# Side-chain swaps in a minibinder against the pseutarin-C plastocyanin-like domain

The target is a plastocyanin-like domain from the non-catalytic subunit of pseutarin-C, the venom prothrombin activator of *Pseudonaja textilis*.

Target sequence: KNWEYFIAAEEITWDYAPEIPSSVDRRYKAQYLDNFSNFIGKKYKKAVFRQYEDGNFTKPTYAIWPKERGILGPVIKAKVRDTVTIVFKNLASRPYSIYVHGVSVSKDAEGAIYPSDPKENITHGKAVEPGQVYTYKWTVLDTDEPTVKDSECITKLYHSAVDMTRDIASGLIGPLLVC

Starting binder sequence: SKEEEIQMLEIERAVLKGVIKNIGEQIKAIEELNKIVPSDVLKKAIEMLKEEINEFEKELKDVEKRLKELQ

A model of the two together, with the target as the first chain:
């Protein structure tokens, strides 16, 4: 069975002024928020993974950012021996990738997980430049199957791995359920 | 003017508090994930986020100090 996901990396605009006192003049509020938002965006650049309904990347699967998930990306479900196809579009301003952490996957058709630098102990997927689309295809190997004792799915990670620490700190991380 | 500066500082204080809260929620989410899937890279990301909070908290303290001086 093939599971298909359409995922983008997006720089987020976030509400950083939820409670400004009513005594503040509206002129200053509007002017300052525009200027300070731009300044904060340069210094505090955050990005998230967002799921879309199809490969046009025009309609996200949810209209409002789900508060229960916080900053984590969408849940990717991977079933052992099934194929997972991720069509990834980078709508952000830095190169990003989708790397599956701690899961053995086989290379299929188009997508590839390149060998990591052994010194860095990093296995990266292809870095996707801003504006570009790349399709990852994986098959989850039997070696990662939940045990009999694990009657349910096991939680793993996916994240960007162009600069792992910075990418995760930016918000490019989400849960991977291996079932 | 003094009134204008006070209003700008009050907006900046509110925004900085919001930024700090947001980063704190990021840290909590990653800490919870690190409990499930322990990873050195998650720990390093948490440390980077804590450094960001420290920088914004310094800015917040400066803003609060200036507000106290003007009021």
């Amino acid at each position: 069975k093939n599971w298909e996901y359409f995922i983008a990396a997006e720089e987020i605009t976030w509400d950083y002024a939820p409670e400004i006192p009513s005594s503040v003049d509206r002129r200053y509020k509007a002017q300052y928020l525009d200027n300070f938002s731009n300044f904060i965006g340069k210094k505090y650049k955050k990005a998230v993974f967002r799921q879309y309904e199809d490969g046009n990347f025009t309609k996200p699967t949810y209209a409002i950012w789900p508060k229960e998930r916080g900053i984590l990306g969408p849940v990717i479900k991977a079933k052992v021996r099934d194929t997972v196809t991720i069509v990834f579009k980078n709508l952000a301003s830095r190169p990003y990738s989708i790397y599956v952490h701690g899961v053995s996957v086989s290379k299929d058709a188009e997508g590839a997980i390149y060998p990591s630098d052994p010194k860095e102990n990093i296995t990266h997927g292809k870095a996707v430049e801003p504006g570009q689309v790349y399709t990852y295809k994986w098959t989850v190997l039997d070696t990662d199957e939940p045990t009999v004792k694990d009657s349910e799915c096991i939680t793993k990670l996916y994240h960007s791995a162009v600069d792992m620490t910075r990418d995760i700190a930016s918000g490019l991380i989400g849960p991977l359920l291996v079932c | 003017s003094k009134e204008e500066e006070i209003q700008m500082l009050e907006i900046e204080r509110a925004v900085l508090k919001g930024v700090i809260k947001n980063i704190g929620e990021q840290i909590k989410a990653i800490e919870e994930l690190n409990k499930i899937v322990p990873s050195d890279v998650l720990k390093k990301a948490i440390e980077m986020l804590k450094e960001e909070i420290n920088e914004f908290e310094k800015e917040l303290k400066d803003v609060e100090k200036r507000l106290k001086e003007l009021q």

Every structure and outcome here reflects how a prediction model sees the interface, and none comes from the bench.

## Binder helix 2 at target M164, and the face of helix 1

The first variant makes two swaps in the binder, E25F and V41F, and predicted binding is essentially unchanged. On helix 2, V41 touches target M164 and I168, while the larger F41 also reaches target H101, L157 and H159. On helix 1, E25 has no stable partner, whereas F25 lies against target K67 and E68. The extra coverage brings no net benefit, so the starting design remains the current lead.

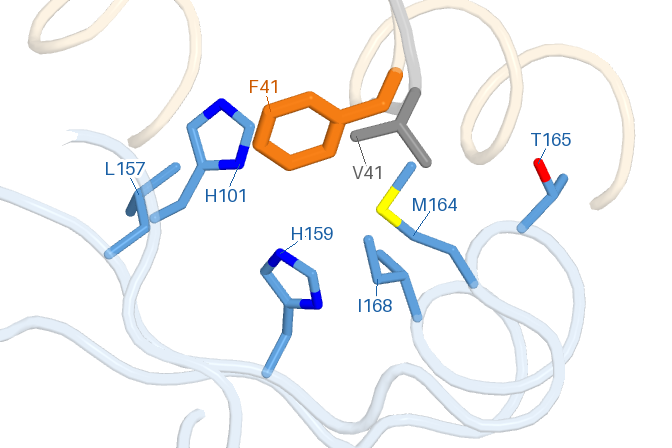
Binder V41F, with the old side chain in gray and the new one in orange, near target H101, L157, H159, M164 and I168 in blue. Each close-up shows one of several predicted models, with close polar atoms joined by dashes; only those that persist from model to model count as bonds in the text.

With V19F and L33V, the modelled interaction gets weaker. Binder V19 rests on target W14, and phenylalanine extends that contact to target Y16, F36 and I40. Further along helix 1, binder L33 meets a hydrophobic cluster of target L72, L157 and I173, but valine reaches only L72. Shortening this side chain is a plausible cost, though either swap could be responsible.

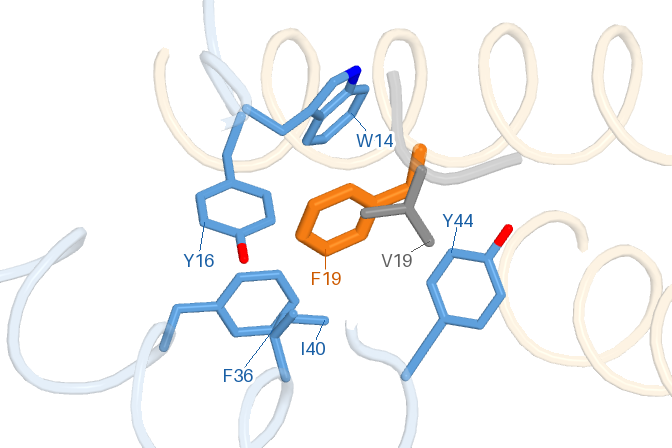
Binder V19F with target W14, Y16, F36 and I40.

A14F with A45H comes out far behind in the prediction. Binder A14 sits against target I20, and binder A45 against target I168 and A169. After the swaps, the binder cannot be placed reliably, so there are no new contacts to interpret. Alanine lets a helix approach a surface closely, and one or both sites probably lack room for a ring.

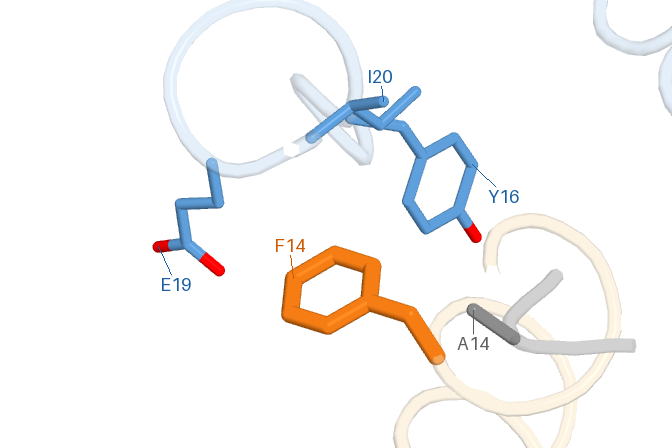
Binder A14F beside target Y16, E19 and I20.

V41F on its own is predicted to diminish binding. The ring again adds target H101, L157 and H159 to valine's partners, while over on helix 1, binder Q7 loses its packing against target V24 and D25 and binder Q26 leaves target I71. Those losses may offset the local gain, but the contacts give no firm explanation.

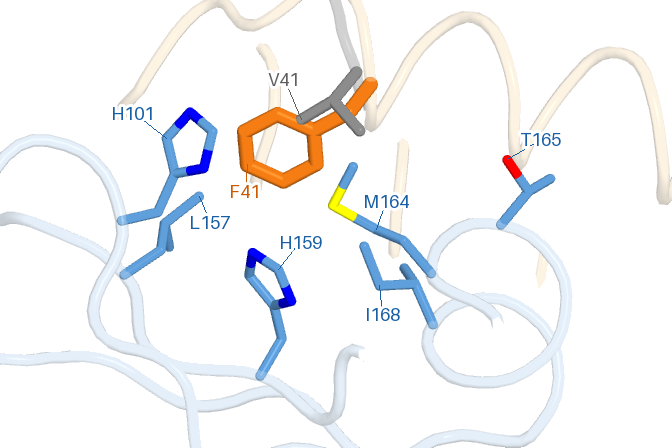
Binder V41F among target H101, L157, H159, M164 and I168.

Pairing E12Q with N22P leaves predicted binding reduced. Binder position 12 moves from target F36 to Y32, and P22 touches target W14 just as asparagine does. Binder I11 also loses target I20. Proline lacks the backbone NH that a helix uses for hydrogen bonding, so strain in helix 1 is a reasonable suspicion, although the pair does not isolate it.

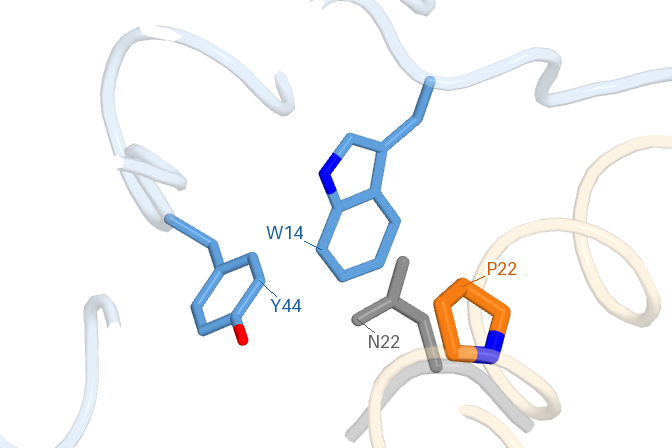
Binder N22P next to target W14 and Y44.

G18S together with V41F comes out ahead in the prediction. Binder G18 only grazes target Y16, while serine lightly brushes target D15, Y16 and A17. F41 has the same partners as before, and binder I23 picks up target W14. Since V41F alone falls behind, the comparison points to G18S as the helpful swap. Serine may fill a small gap or make the helix less flexible than glycine does. This variant becomes the current lead, with both swaps carried forward.

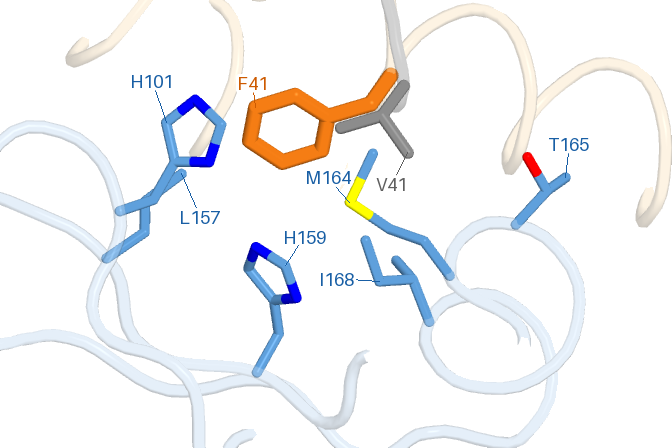
Binder V41F facing target H101, L157, H159, M164 and I168.

## The target's Y32 and F36 rings and its L157 patch

Adding E12Q and E25F to the current lead leaves predicted binding about level. Binder Q12 stays against target F36, as glutamate does. Position 25 trades a glancing contact with target I71 for packing against target K67, and binder K21 ends up near that same lysine, where like charges could cancel a gain. Neither swap is kept.

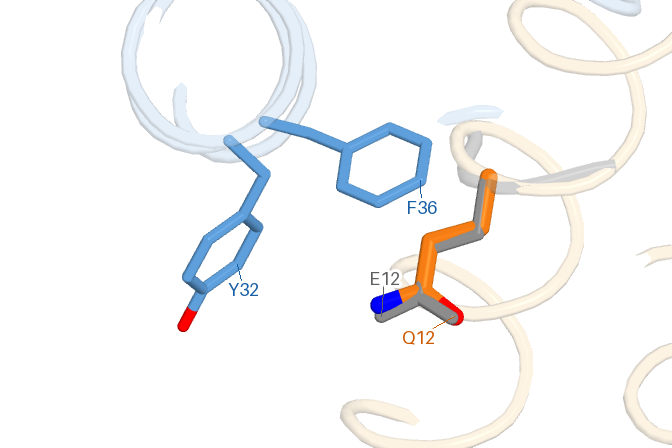
Binder E12Q with target Y32 and F36.

The variant with M8V and L42V also ties with the current lead in the prediction. Valine at binder position 8 still reaches target Y32. On helix 2, L42 presses against target L157, whereas V42 only skims target L157, I168 and I173. The shorter side chains seem tolerated together, but they are not carried forward.

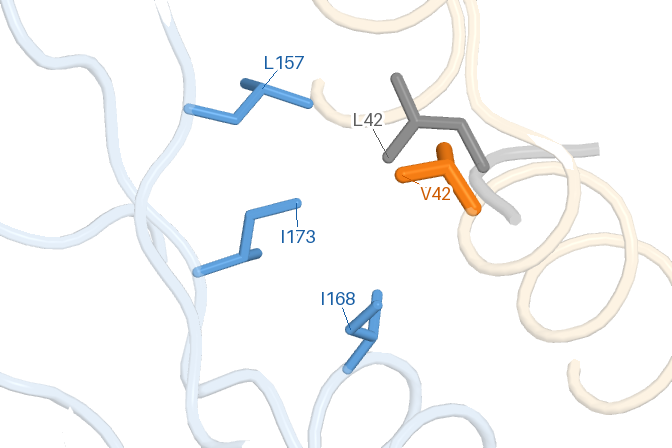
Binder L42V near target L157, I168 and I173.

Binder L33I, made alone, sharply weakens the modelled interaction. Isoleucine touches the same target L72, L157 and I173 as leucine, so the list of partners does not explain the drop. Elsewhere, binder V37 loses target T155 and binder I23 loses target W14. Isoleucine branches right beside the backbone, which may change how the helix seats on this cluster. Even a swap that preserves size and hydrophobicity can be costly.

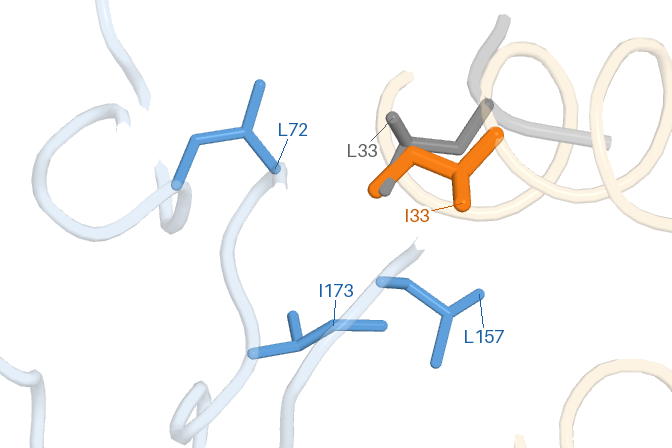
Binder L33I against target L72, L157 and I173.

E12Q combined with K28E comes out behind in the prediction. This time binder Q12 leaves target F36 to lie against target Y32 and hydrogen bond with it, while binder M8 loses that tyrosine. Binder position 28 has no lasting target contact with either charge. Both variants in which Q12 leaves F36 fall behind, and the one in which it stays does not. That is only suggestive, because each carries a different second swap.

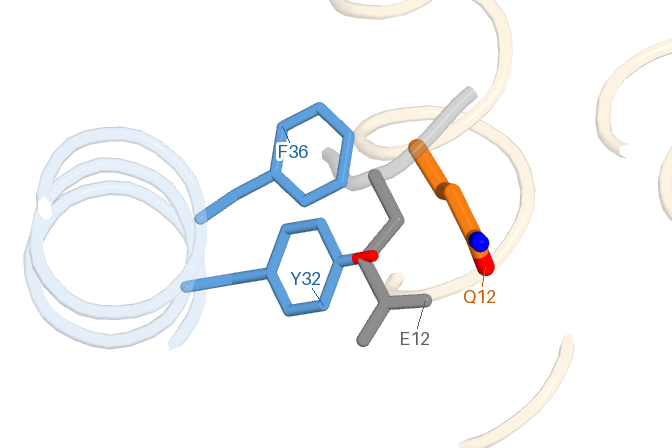
Binder E12Q alongside target Y32 and F36.

## Around target W14, I71 and A169

With L16Y and N22R, predicted binding is improved. Tyrosine at binder position 16 keeps leucine's contact with target F36, now ring against ring. N22 only brushes target W14 and D15, but R22 lies along target W14, Y16 and I71 and hydrogen bonds to the backbone of target G70. Binder E25 also settles against target I71.

Arginine suits such a site because its long stem can cover nonpolar surface while its tip donates a hydrogen bond. It makes the more visible change, but the credit belongs to the pair. Both swaps join G18S and V41F in the current lead.

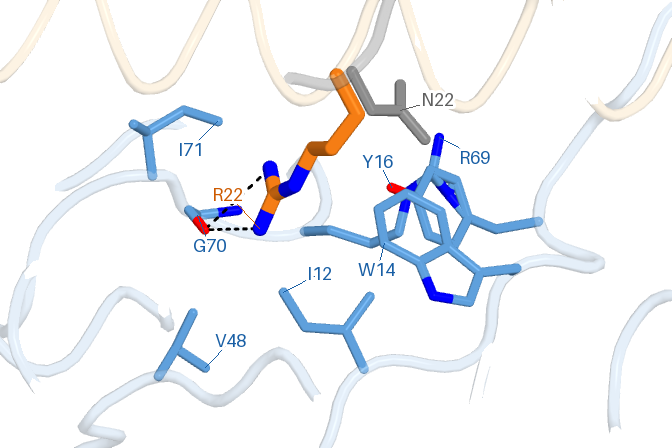
Binder N22R with target W14, Y16, G70 and I71.

M48Y plus K58E makes no appreciable difference to predicted binding. On binder helix 2, tyrosine covers the same target T165, R166 and A169 as methionine, and position 58 has no regular partner before or after. Position 48 appears to accept a ring without profiting from it, and the current lead stands.

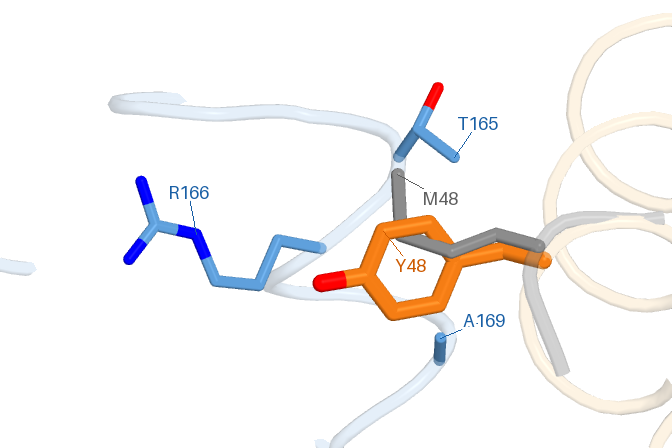
Binder M48Y beside target T165, R166 and A169.

## Both ends of binder helix 1 and the surface of helix 2

The modelled interaction gets weaker with I11L and L33M. Binder I11 nestles among target I20, V24, Y28, Y32 and the target's own L33. Leucine keeps the tyrosines and adds target K29, but gives up the aliphatic partners. Near the other end of the helix, binder M33 holds target L157 and loses L72 and I173. Both swaps thin out hydrophobic packing, so either could account for the result.

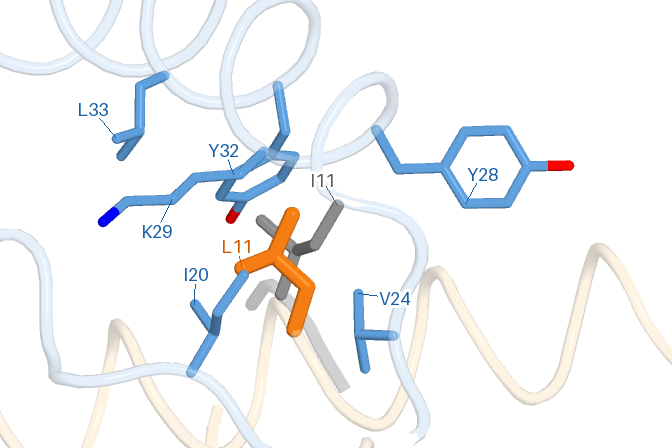
Binder I11L among target I20, V24, Y28, K29, Y32 and L33.

For E47Q with D62E, predicted binding holds about steady. Neither of these helix 2 positions makes a persistent target contact in either form. That fits the lack of effect from such mild polar swaps, and neither is retained.

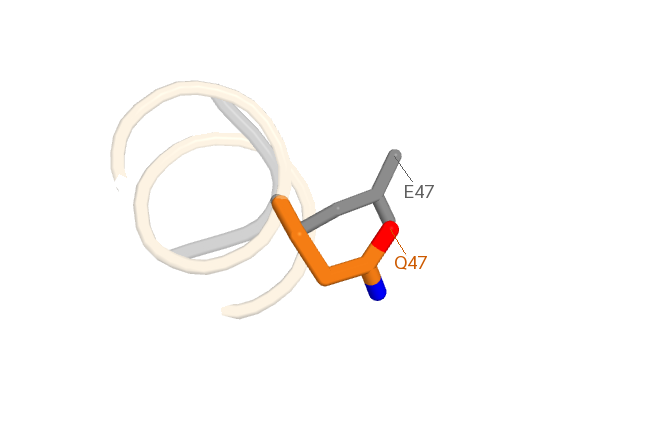
Binder E47Q, with no target residue close enough to be drawn.

A29V with M48Y comes out roughly even in the prediction. Binder position 29 shifts from target L72 to G70, and Y48 again matches methionine's partners. Binder K21 gains a hydrogen bond to target Y16, while binder Q26 loses its bond to the backbone of target A169. These changes may balance out, and the current lead is unaltered.

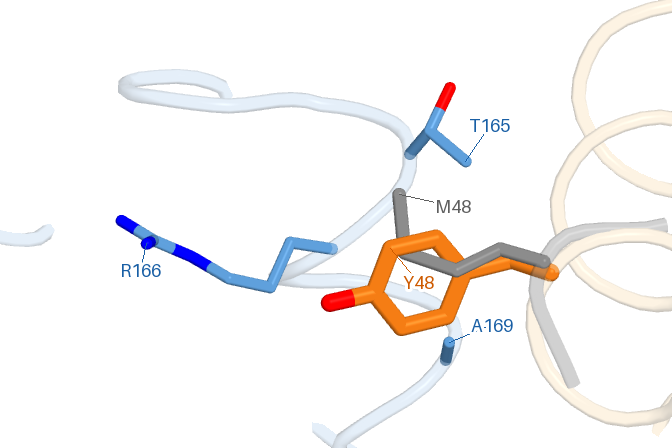
Binder M48Y against target T165, R166 and A169.

## The target's G70 loop and M164 to A169 stretch

R22P and Q26E together are predicted to diminish binding greatly. Binder P22 still touches target W14 and Y16, but loses target I71 and the hydrogen bond to G70. Binder Q26 hydrogen bonds to target K46 and the A169 backbone, whereas E26 instead touches target I71 and bonds to the G171 backbone. Glutamine can both donate and accept hydrogen bonds, while a charged glutamate side chain only accepts. The lost bonds and a proline within the helix are both plausible causes, and this variant cannot separate them.

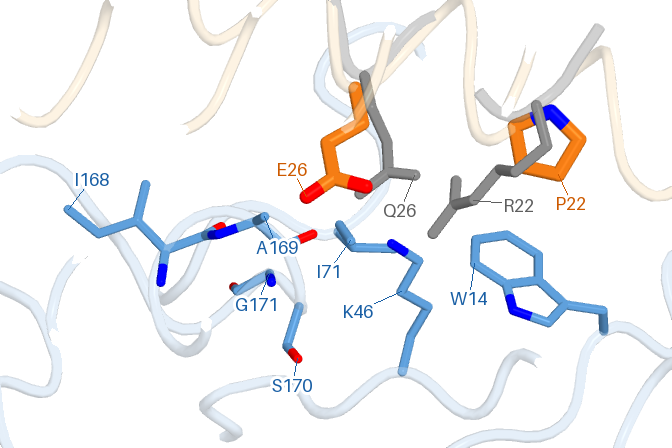
Binder R22P and Q26E with target W14, K46, I71, A169 and G171.

F41V, which restores the starting residue, comes out slightly ahead in the prediction and becomes the current lead. Binder V41 keeps target M164 and I168 and gives up H101, L157 and H159. The direction agrees with V41F falling behind on its own: in both backgrounds, the smaller residue does better despite touching less. The ring may carry a cost in fit that the contacts do not reveal.

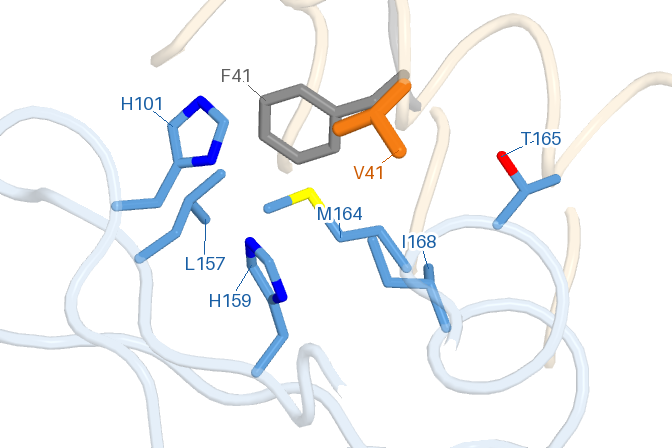
Binder F41V near target H101, L157, H159, M164 and I168.

## The whole interface

The best design overall carries L16Y, G18S and N22R, and it comes out far ahead of the start in the prediction, with a confidently modelled interface.

Final binder sequence: SKEEEIQMLEIERAVYKSVIKRIGEQIKAIEELNKIVPSDVLKKAIEMLKEEINEFEKELKDVEKRLKELQ

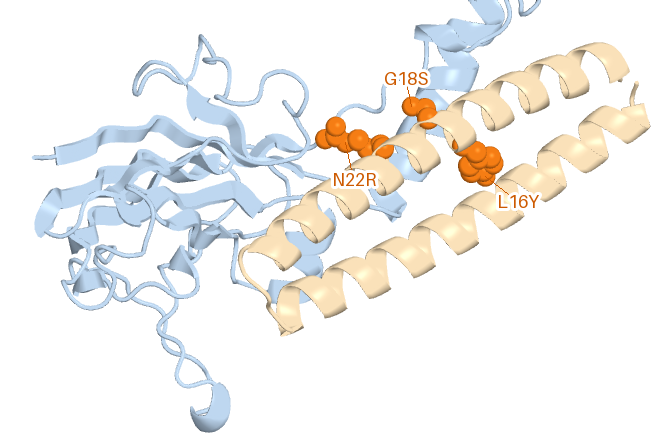
The final complex, with the target in pale blue, the binder in pale orange and the side chains that differ from the start as orange spheres.

The predictions favor a binder that lays well-fitted hydrophobic side chains along both helices. On helix 1, I11 covers target V24, Y32 and L33, while V15 and Y16 meet target F36 and V19 meets target W14. Leucine is preferred at binder position 33, against target L72, L157 and I173: isoleucine alone is far worse, and the variants containing valine or methionine also fall behind. On helix 2, valine is favored over phenylalanine at position 41, with A45 and M48 lining the target's T165 to A169 stretch and F56 resting on target I40 and Y44.

Among the binder's polar positions, the predictions favor serine over glycine at 18 and, together with Y16, an arginine at 22 that reaches the target G70 backbone. The best design also keeps Q26 bonded to target K46 and the A169 backbone, and E52 in a salt bridge with target K46.

On the evidence of paired swaps, the predictions argue against placing bulky rings at binder positions 14 and 45, and against proline at 22, whether or not Q26 becomes glutamate. They show no net gain from the variants with aromatics at 25 or 48, so a larger footprint alone is a poor reason to choose a side chain for this target.